Fitting a minibinder to a winged helix protein

This site on a bacterial winged helix DNA-binding protein posed two chemical problems at once. Its arginines and exposed backbone called for charged or polar partners, while nearby leucine, valine and methionine side chains offered nonpolar surface to bury. A 94-residue helical minibinder had to accommodate both. Nothing was measured in the laboratory, and all structures and binding outcomes here were computed.

Target sequence: MDGTTSPAGPLDHLPSWLLSRAAARSHRVLQRHLRAAGSTGYEYRVVAALAAHGVQSQADVGRAVALDRRDVTHTVRALEERGLVQRAQDATDARLVRVGLTPAGRQEWTRLEQVMQDVQDELLAPLDPAEARVLTELVGRLDDCVSP

Starting binder sequence: VLSAFEFYRRQQAMYDEHPDDIHKFQRMQGKADEAAADDDDDDDGDAIIEAAINEAREYLENKFGPEAGQAILRAFLFFSFLFPFVMSALARLQ

Computed backbone of the complex, before any changes:
Amino acid sequence: MDGTTSPAGPLDHLPSWLLSRAAARSHRVLQRHLRAAGSTGYEYRVVAALAAHGVQSQADVGRAVALDRRDVTHTVRALEERGLVQRAQDATDARLVRVGLTPAGRQEWTRLEQVMQDVQDELLAPLDPAEARVLTELVGRLDDCVSP
Amino acid sequence: VLSAFEFYRRQQAMYDEHPDDIHKFQRMQGKADEAAADDDDDDDGDAIIEAAINEAREYLENKFGPEAGQAILRAFLFFSFLFPFVMSALARLQ
Repeated sequence: MDGTTSPAGPLDHLPSWLLSRAAARSHRVLQRHLRAAGSTGYEYRVVAALAAHGVQSQADVGRAVALDRRDVTHTVRALEERGLVQRAQDATDARLVRVGLTPAGRQEWTRLEQVMQDVQDELLAPLDPAEARVLTELVGRLDDCVSP
Repeated sequence: VLSAFEFYRRQQAMYDEHPDDIHKFQRMQGKADEAAADDDDDDDGDAIIEAAINEAREYLENKFGPEAGQAILRAFLFFSFLFPFVMSALARLQ
């Protein structure tokens, strides 16, 4: 990273602008790591929801991760083809499709948790641990300020 | 400090109220992600992502006004940008 890290001059000293750029960079780093791990953002969302909440209807997964019906269906089928989830008709309501992680899906979640740690390590690499703790505290104070 | 779970539930409630707008900007963000991934220059890639966010902000503020538009934007940003980090944190609390 050469002199292009300060292209906008006066905007570079505005904390709000710097936070916006850091958010964009965090997103790009996350997407790059997910692609390298052979996953997609939608697949990550579904695996994470199932890891956190257990077996659910497919409709409930979609609501939990903000995916429309077509996208959640497509994502669940892709995960099923990879052996990471299994689908079954609900025993009490035949209209519901229930989705859960297989043992391979739980292993995938463990792997994706490491991918998230790698993302954090990359984003925080310019900071030492004390600086990272200060950053976390300062950002947390900003979040408290905007709470209603 | 609000828990990650309370923050998630607030954003989910906003999504329930405005799903079509959030889906629209999720799809637009997906295209921006693809364009930014093809760019070798980190500053150019970051700018592509930021422009998509600004387009969403301007649209939502025009359509719903500044207060409601910001709330919907926050939900869009949560699901598109923060969700993996929040879900990872929630999983660690178990």

At each step a script made two mutations in the working design, the best binder up to that point. Residues below belong to the binder unless identified as the target's.

Step 1 combined F83->L and F85->W in helix 4. F83 had rested against target R45 and V65, and F85 against target M116, V119, Q120 and L123. Predicted affinity fell sharply, and no reliable binding arrangement emerged. Leucine may have covered too little surface, or tryptophan may have needed too much room. The starting sequence remained the working design.

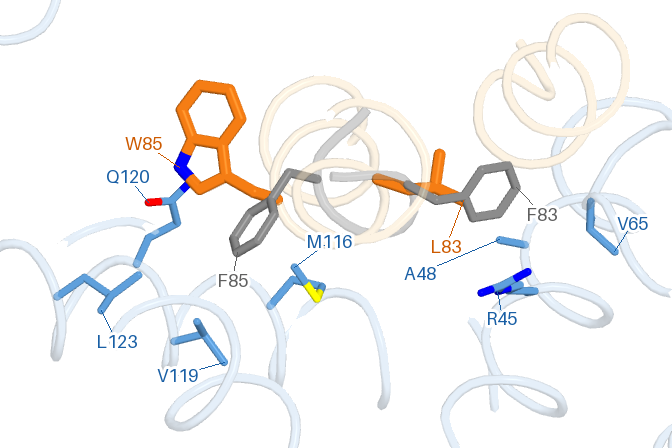
F83->L and F85->W overlaid on the earlier pose near target R45, V65, M116 and V119, with old side chains gray, new ones orange and target residues blue. These views use one predicted model apiece and draw its polar contacts as dashes; only those that persist from model to model count as bonds in the text.

Step 2 paired R27->P with F79->Y. R27 had formed a salt bridge with target D68, while F79 lay against target V65 and A66 and made a backbone hydrogen bond to target R45. The calculation strongly disfavored the pair and could not place the binder reliably. Proline removed a charge and probably disturbed helix 2, and tyrosine's hydroxyl may have suited the nonpolar patch poorly.

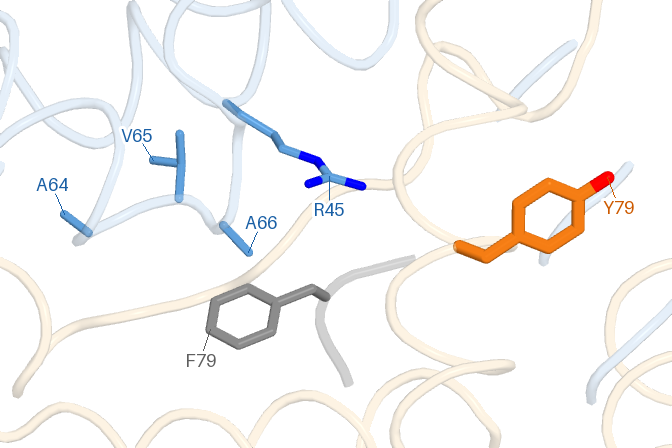
F79->Y overlaid on the earlier pose, beside target R45, V65 and A66.

Step 3 introduced Q26->I and P84->W. Q26 had hydrogen-bonded to target R45 and the backbone of target A66, and P84 had nestled among target L30, Y44 and M116. The predicted effect was strongly negative, leaving the complex uncertain. Isoleucine's side chain could not make those hydrogen bonds, and tryptophan was plausibly too bulky for proline's place.

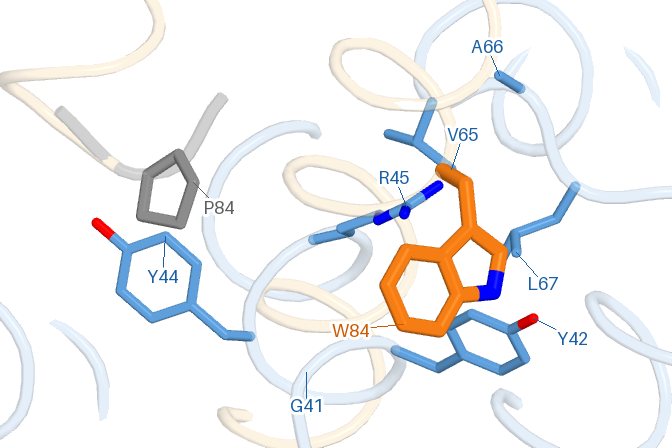
P84->W overlaid on the earlier pose, with target Y42, Y44 and R45.

In step 4, D43->F changed a residue that had only grazed target R21, and A91->G changed one lying against target W109. Predicted affinity decreased greatly, with no dependable pose. Glycine may have cost a small contact and loosened helix 4, while phenylalanine removed a negative charge near an arginine.

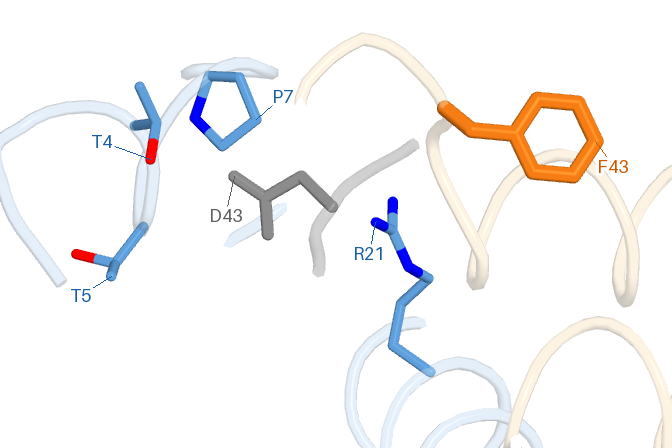
D43->F overlaid on the earlier pose, near target P7 and R21.

Step 5 made two loop mutations, V1->A and D39->E, at residues that had merely brushed target D144 and R28, respectively. The modelled interaction became much weaker and its geometry uncertain. Such marginal contacts did not explain the loss.

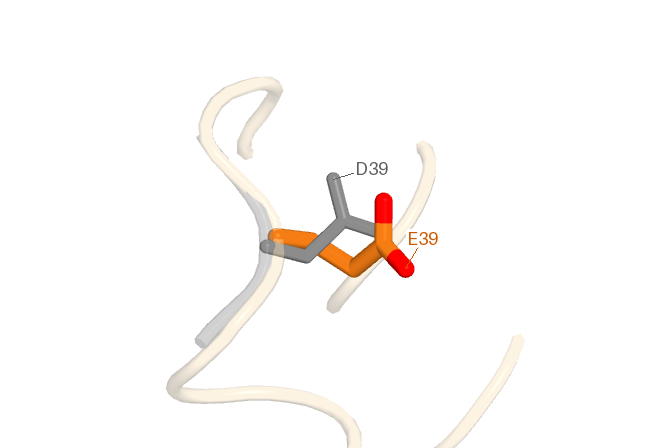
D39->E overlaid on the earlier pose, with no target residue close enough to draw.

Step 6 joined F83->M to M87->Q. F83 had covered target R45 and V65, and M87 had touched target A48. Predicted affinity dropped steeply, and the binder had no clear placement. Losing the aromatic ring, adding a polar amide beside alanine, or both could have been responsible.

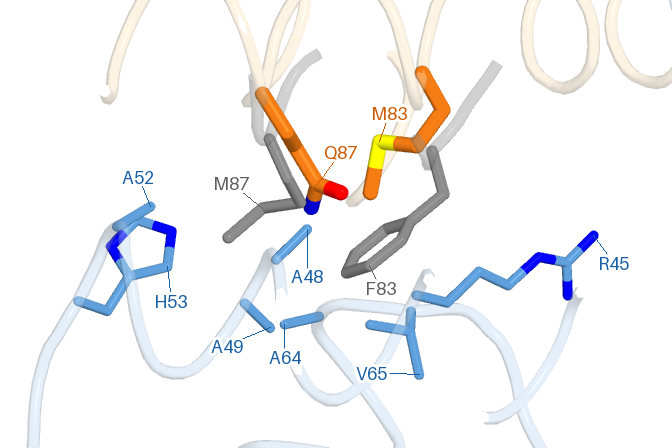
F83->M and M87->Q with target R45, A48 and V65.

Step 7, still built on the starting sequence, combined G30->D with D39->E. G30, in helix 2, had made no consistent contact, and D39 had skimmed target R28. Predicted affinity rose, and this variant became the working design. D30 hydrogen-bonded to target Y42, while E39 stayed peripheral. Elsewhere, F85 reached target L30, and E50 gained contact with target A24 but lost its salt bridge to target R21. The new hydrogen bond was a plausible cause, although neither mutation was tested alone.

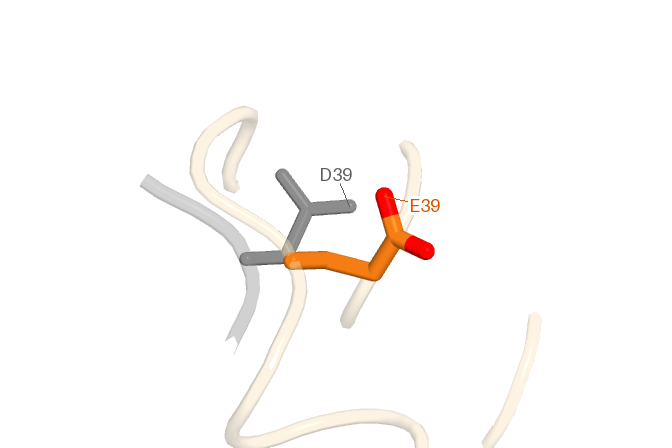
D39->E, with no target residue near enough to show.

Step 8 tested Q26->M and I49->Y. Q26 had supplied hydrogen bonds to target R45 and A66, and I49, in helix 3, had lain against target A24, H27 and R28. The predicted effect was negative. Y49 kept the same neighbours, but M26 made only glancing contact, suggesting that the lost hydrogen bonds mattered. A cost from the larger tyrosine could not be excluded.

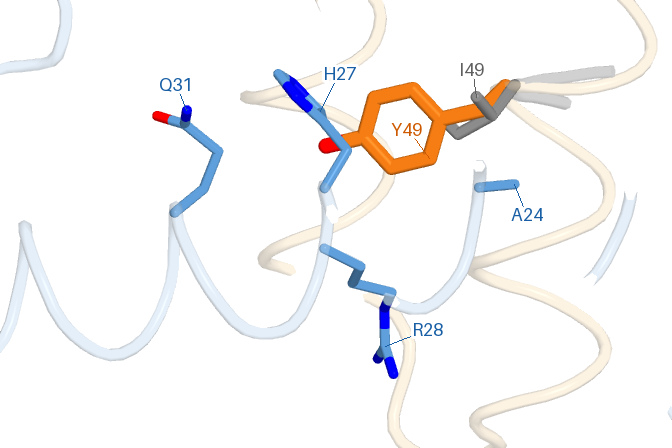
I49->Y beside target A24, H27, R28 and Q31.

Step 9 brought together E50->G and F83->R. E50 had contacted target S20, R21 and A24, and F83 had leaned on target R45 and V65. Predicted affinity fell greatly. G50 scarcely reached target A24, while R83 lost target V65 and stayed against target R45. Neighbouring positive charges and a flexible glycine within helix 3 were both likely liabilities.

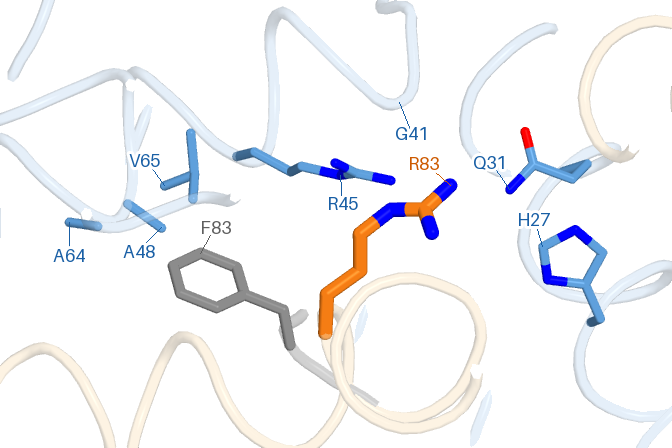
F83->R with target R45, A48 and V65.

Step 10 applied F83->A and F85->M. F83 had met target R45 and V65, while F85 now spanned target L30, M116, V119, Q120 and L123. The modelled interaction got weaker. A83 made no lasting contact, and M85 retained only target M116. The two rings had apparently buried surface that these replacements could not cover.

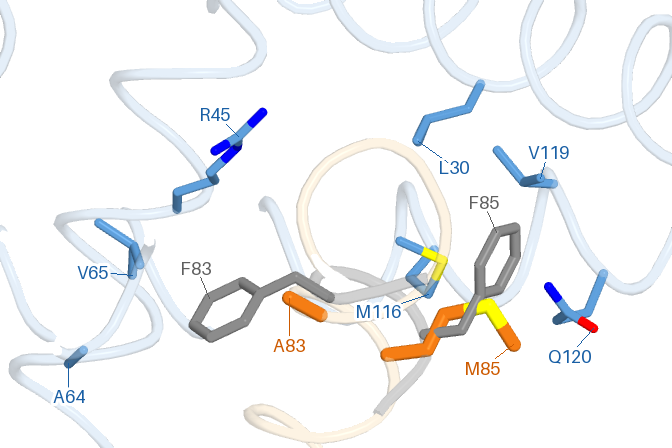
F83->A and F85->M near target L30, R45, V65 and M116.

Step 11 paired H23->A with E50->L. H23 had touched target L67 and D68, hydrogen-bonding to the latter's backbone. E50 had lain along target S20, R21 and A24, with a hydrogen bond to that arginine's backbone. Predicted affinity increased, and both mutations entered the working design. A23 still touched target D68, and L50 rested on target S20 and A24. Y15 gained hydrogen bonds to the backbone of target L67 and D68. The smaller alanine may have let Y15 approach this loop, while leucine may have suited the small target side chains. Their contributions could not be separated.

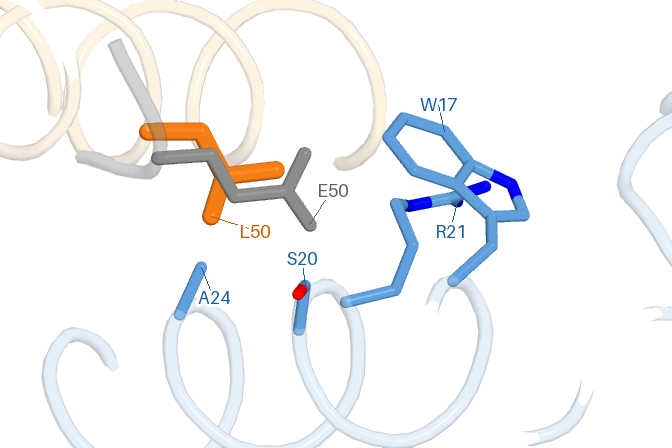
E50->L beside target W17, S20, R21 and A24.

In step 12, I22->F altered a residue with no regular target partner, and S88->R altered one adjoining target M116. The pair was heavily disfavored by the calculation, which gave no trustworthy arrangement. Arginine may have crowded the nonpolar patch, or phenylalanine may have disturbed the binder's own fold.

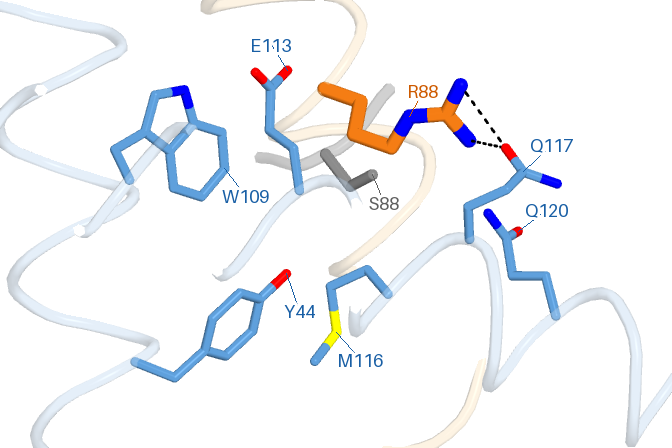
S88->R with target W109, E113, M116 and Q117.

Step 13 introduced N54->A and P84->L. N54 had lacked a persistent contact, whereas P84 had fitted against target L30, Y44 and M116, with a backbone hydrogen bond to that tyrosine. Predicted affinity decreased sharply, and the pose was unresolved. Together with step 3, this suggested a need for proline's compact ring or backbone shape, though each step included another mutation.

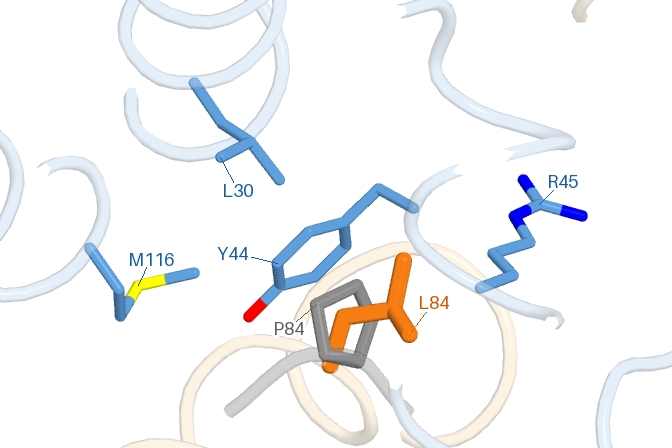
P84->L among target L30, Y44, R45 and M116.

Step 14 combined Q26->N and A47->D. Q26 had bridged target R45 and A66, while A47 had no stable partner. Predicted affinity was essentially unchanged, so the working design stayed as it was. N26 preserved both hydrogen bonds and added contact with target Y42, and D47 formed a salt bridge with target R21. The shorter amide seemed an adequate substitute, and the cost of stripping water from polar groups may have offset the extra contacts.

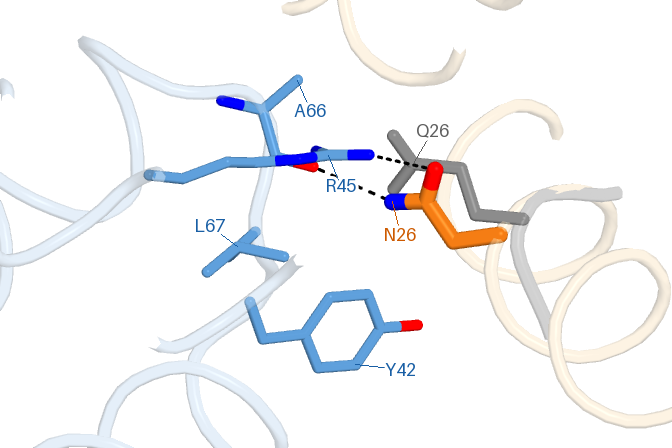
Q26->N with target Y42, R45, A66 and L67.

Step 15 tested Q12->V and S80->L. Q12, in helix 1, had touched target R63 and A64 and hydrogen-bonded to that arginine's backbone. S80 had only brushed target H27 and R45. The predicted effect was strongly negative, with no credible pose. Valine's side chain could not replace the hydrogen bond, and leucine may have been too large for serine's space.

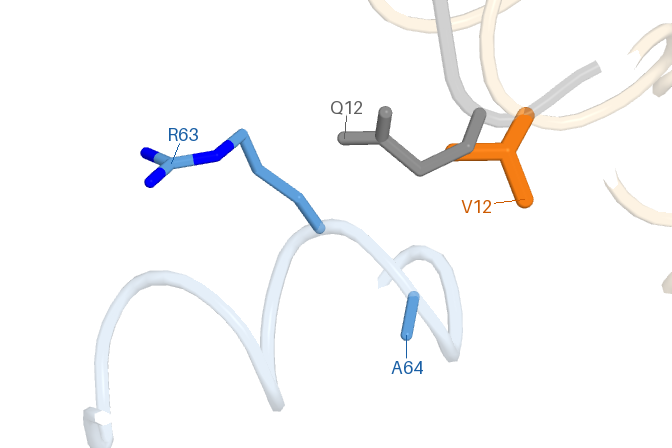
Q12->V beside target R63 and A64.

The best design overall came from step 11 and carried H23->A, G30->D, D39->E and E50->L. Its predicted affinity was far above that of the start, and its interface was modelled with confidence.

Final binder sequence: VLSAFEFYRRQQAMYDEHPDDIAKFQRMQDKADEAAADEDDDDDGDAIILAAINEAREYLENKFGPEAGQAILRAFLFFSFLFPFVMSALARLQ

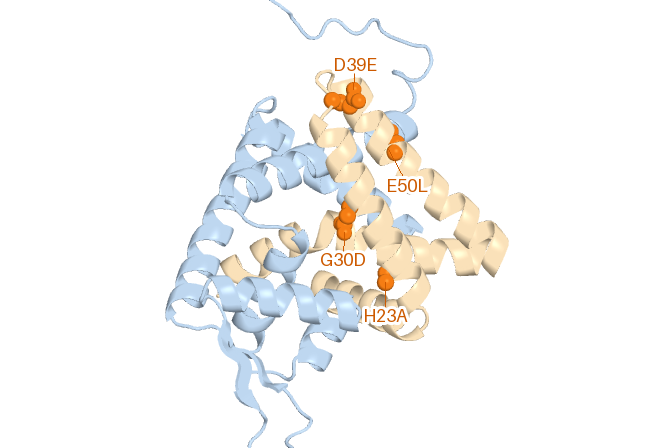
The whole final complex, with the target pale blue, the binder pale orange and side chains that differ from the start as orange spheres.

Because mutations came in pairs, preferences at single positions remained inferences. The predictions favored a nonpolar face on helix 4, with phenylalanines at 79 and 83 over target V65, and proline at 84 and phenylalanine at 85 against target L30 and M116. M87 and A91 extended that face. Around it, they favored hydrogen-bonding side chains at 12 and 15, an amide at 26, arginine at 27 opposite target D68, and aspartate at 30 for target Y42. Alanine at 23 was favored together with leucine at 50, while D42, D43 and D46 supplied negative charge for target R21, R25 and R28. The predictions argued against replacing the phenylalanines, enlarging positions 80, 84 or 88, making positions 12 or 26 nonpolar, and introducing new glycines or prolines into the helices.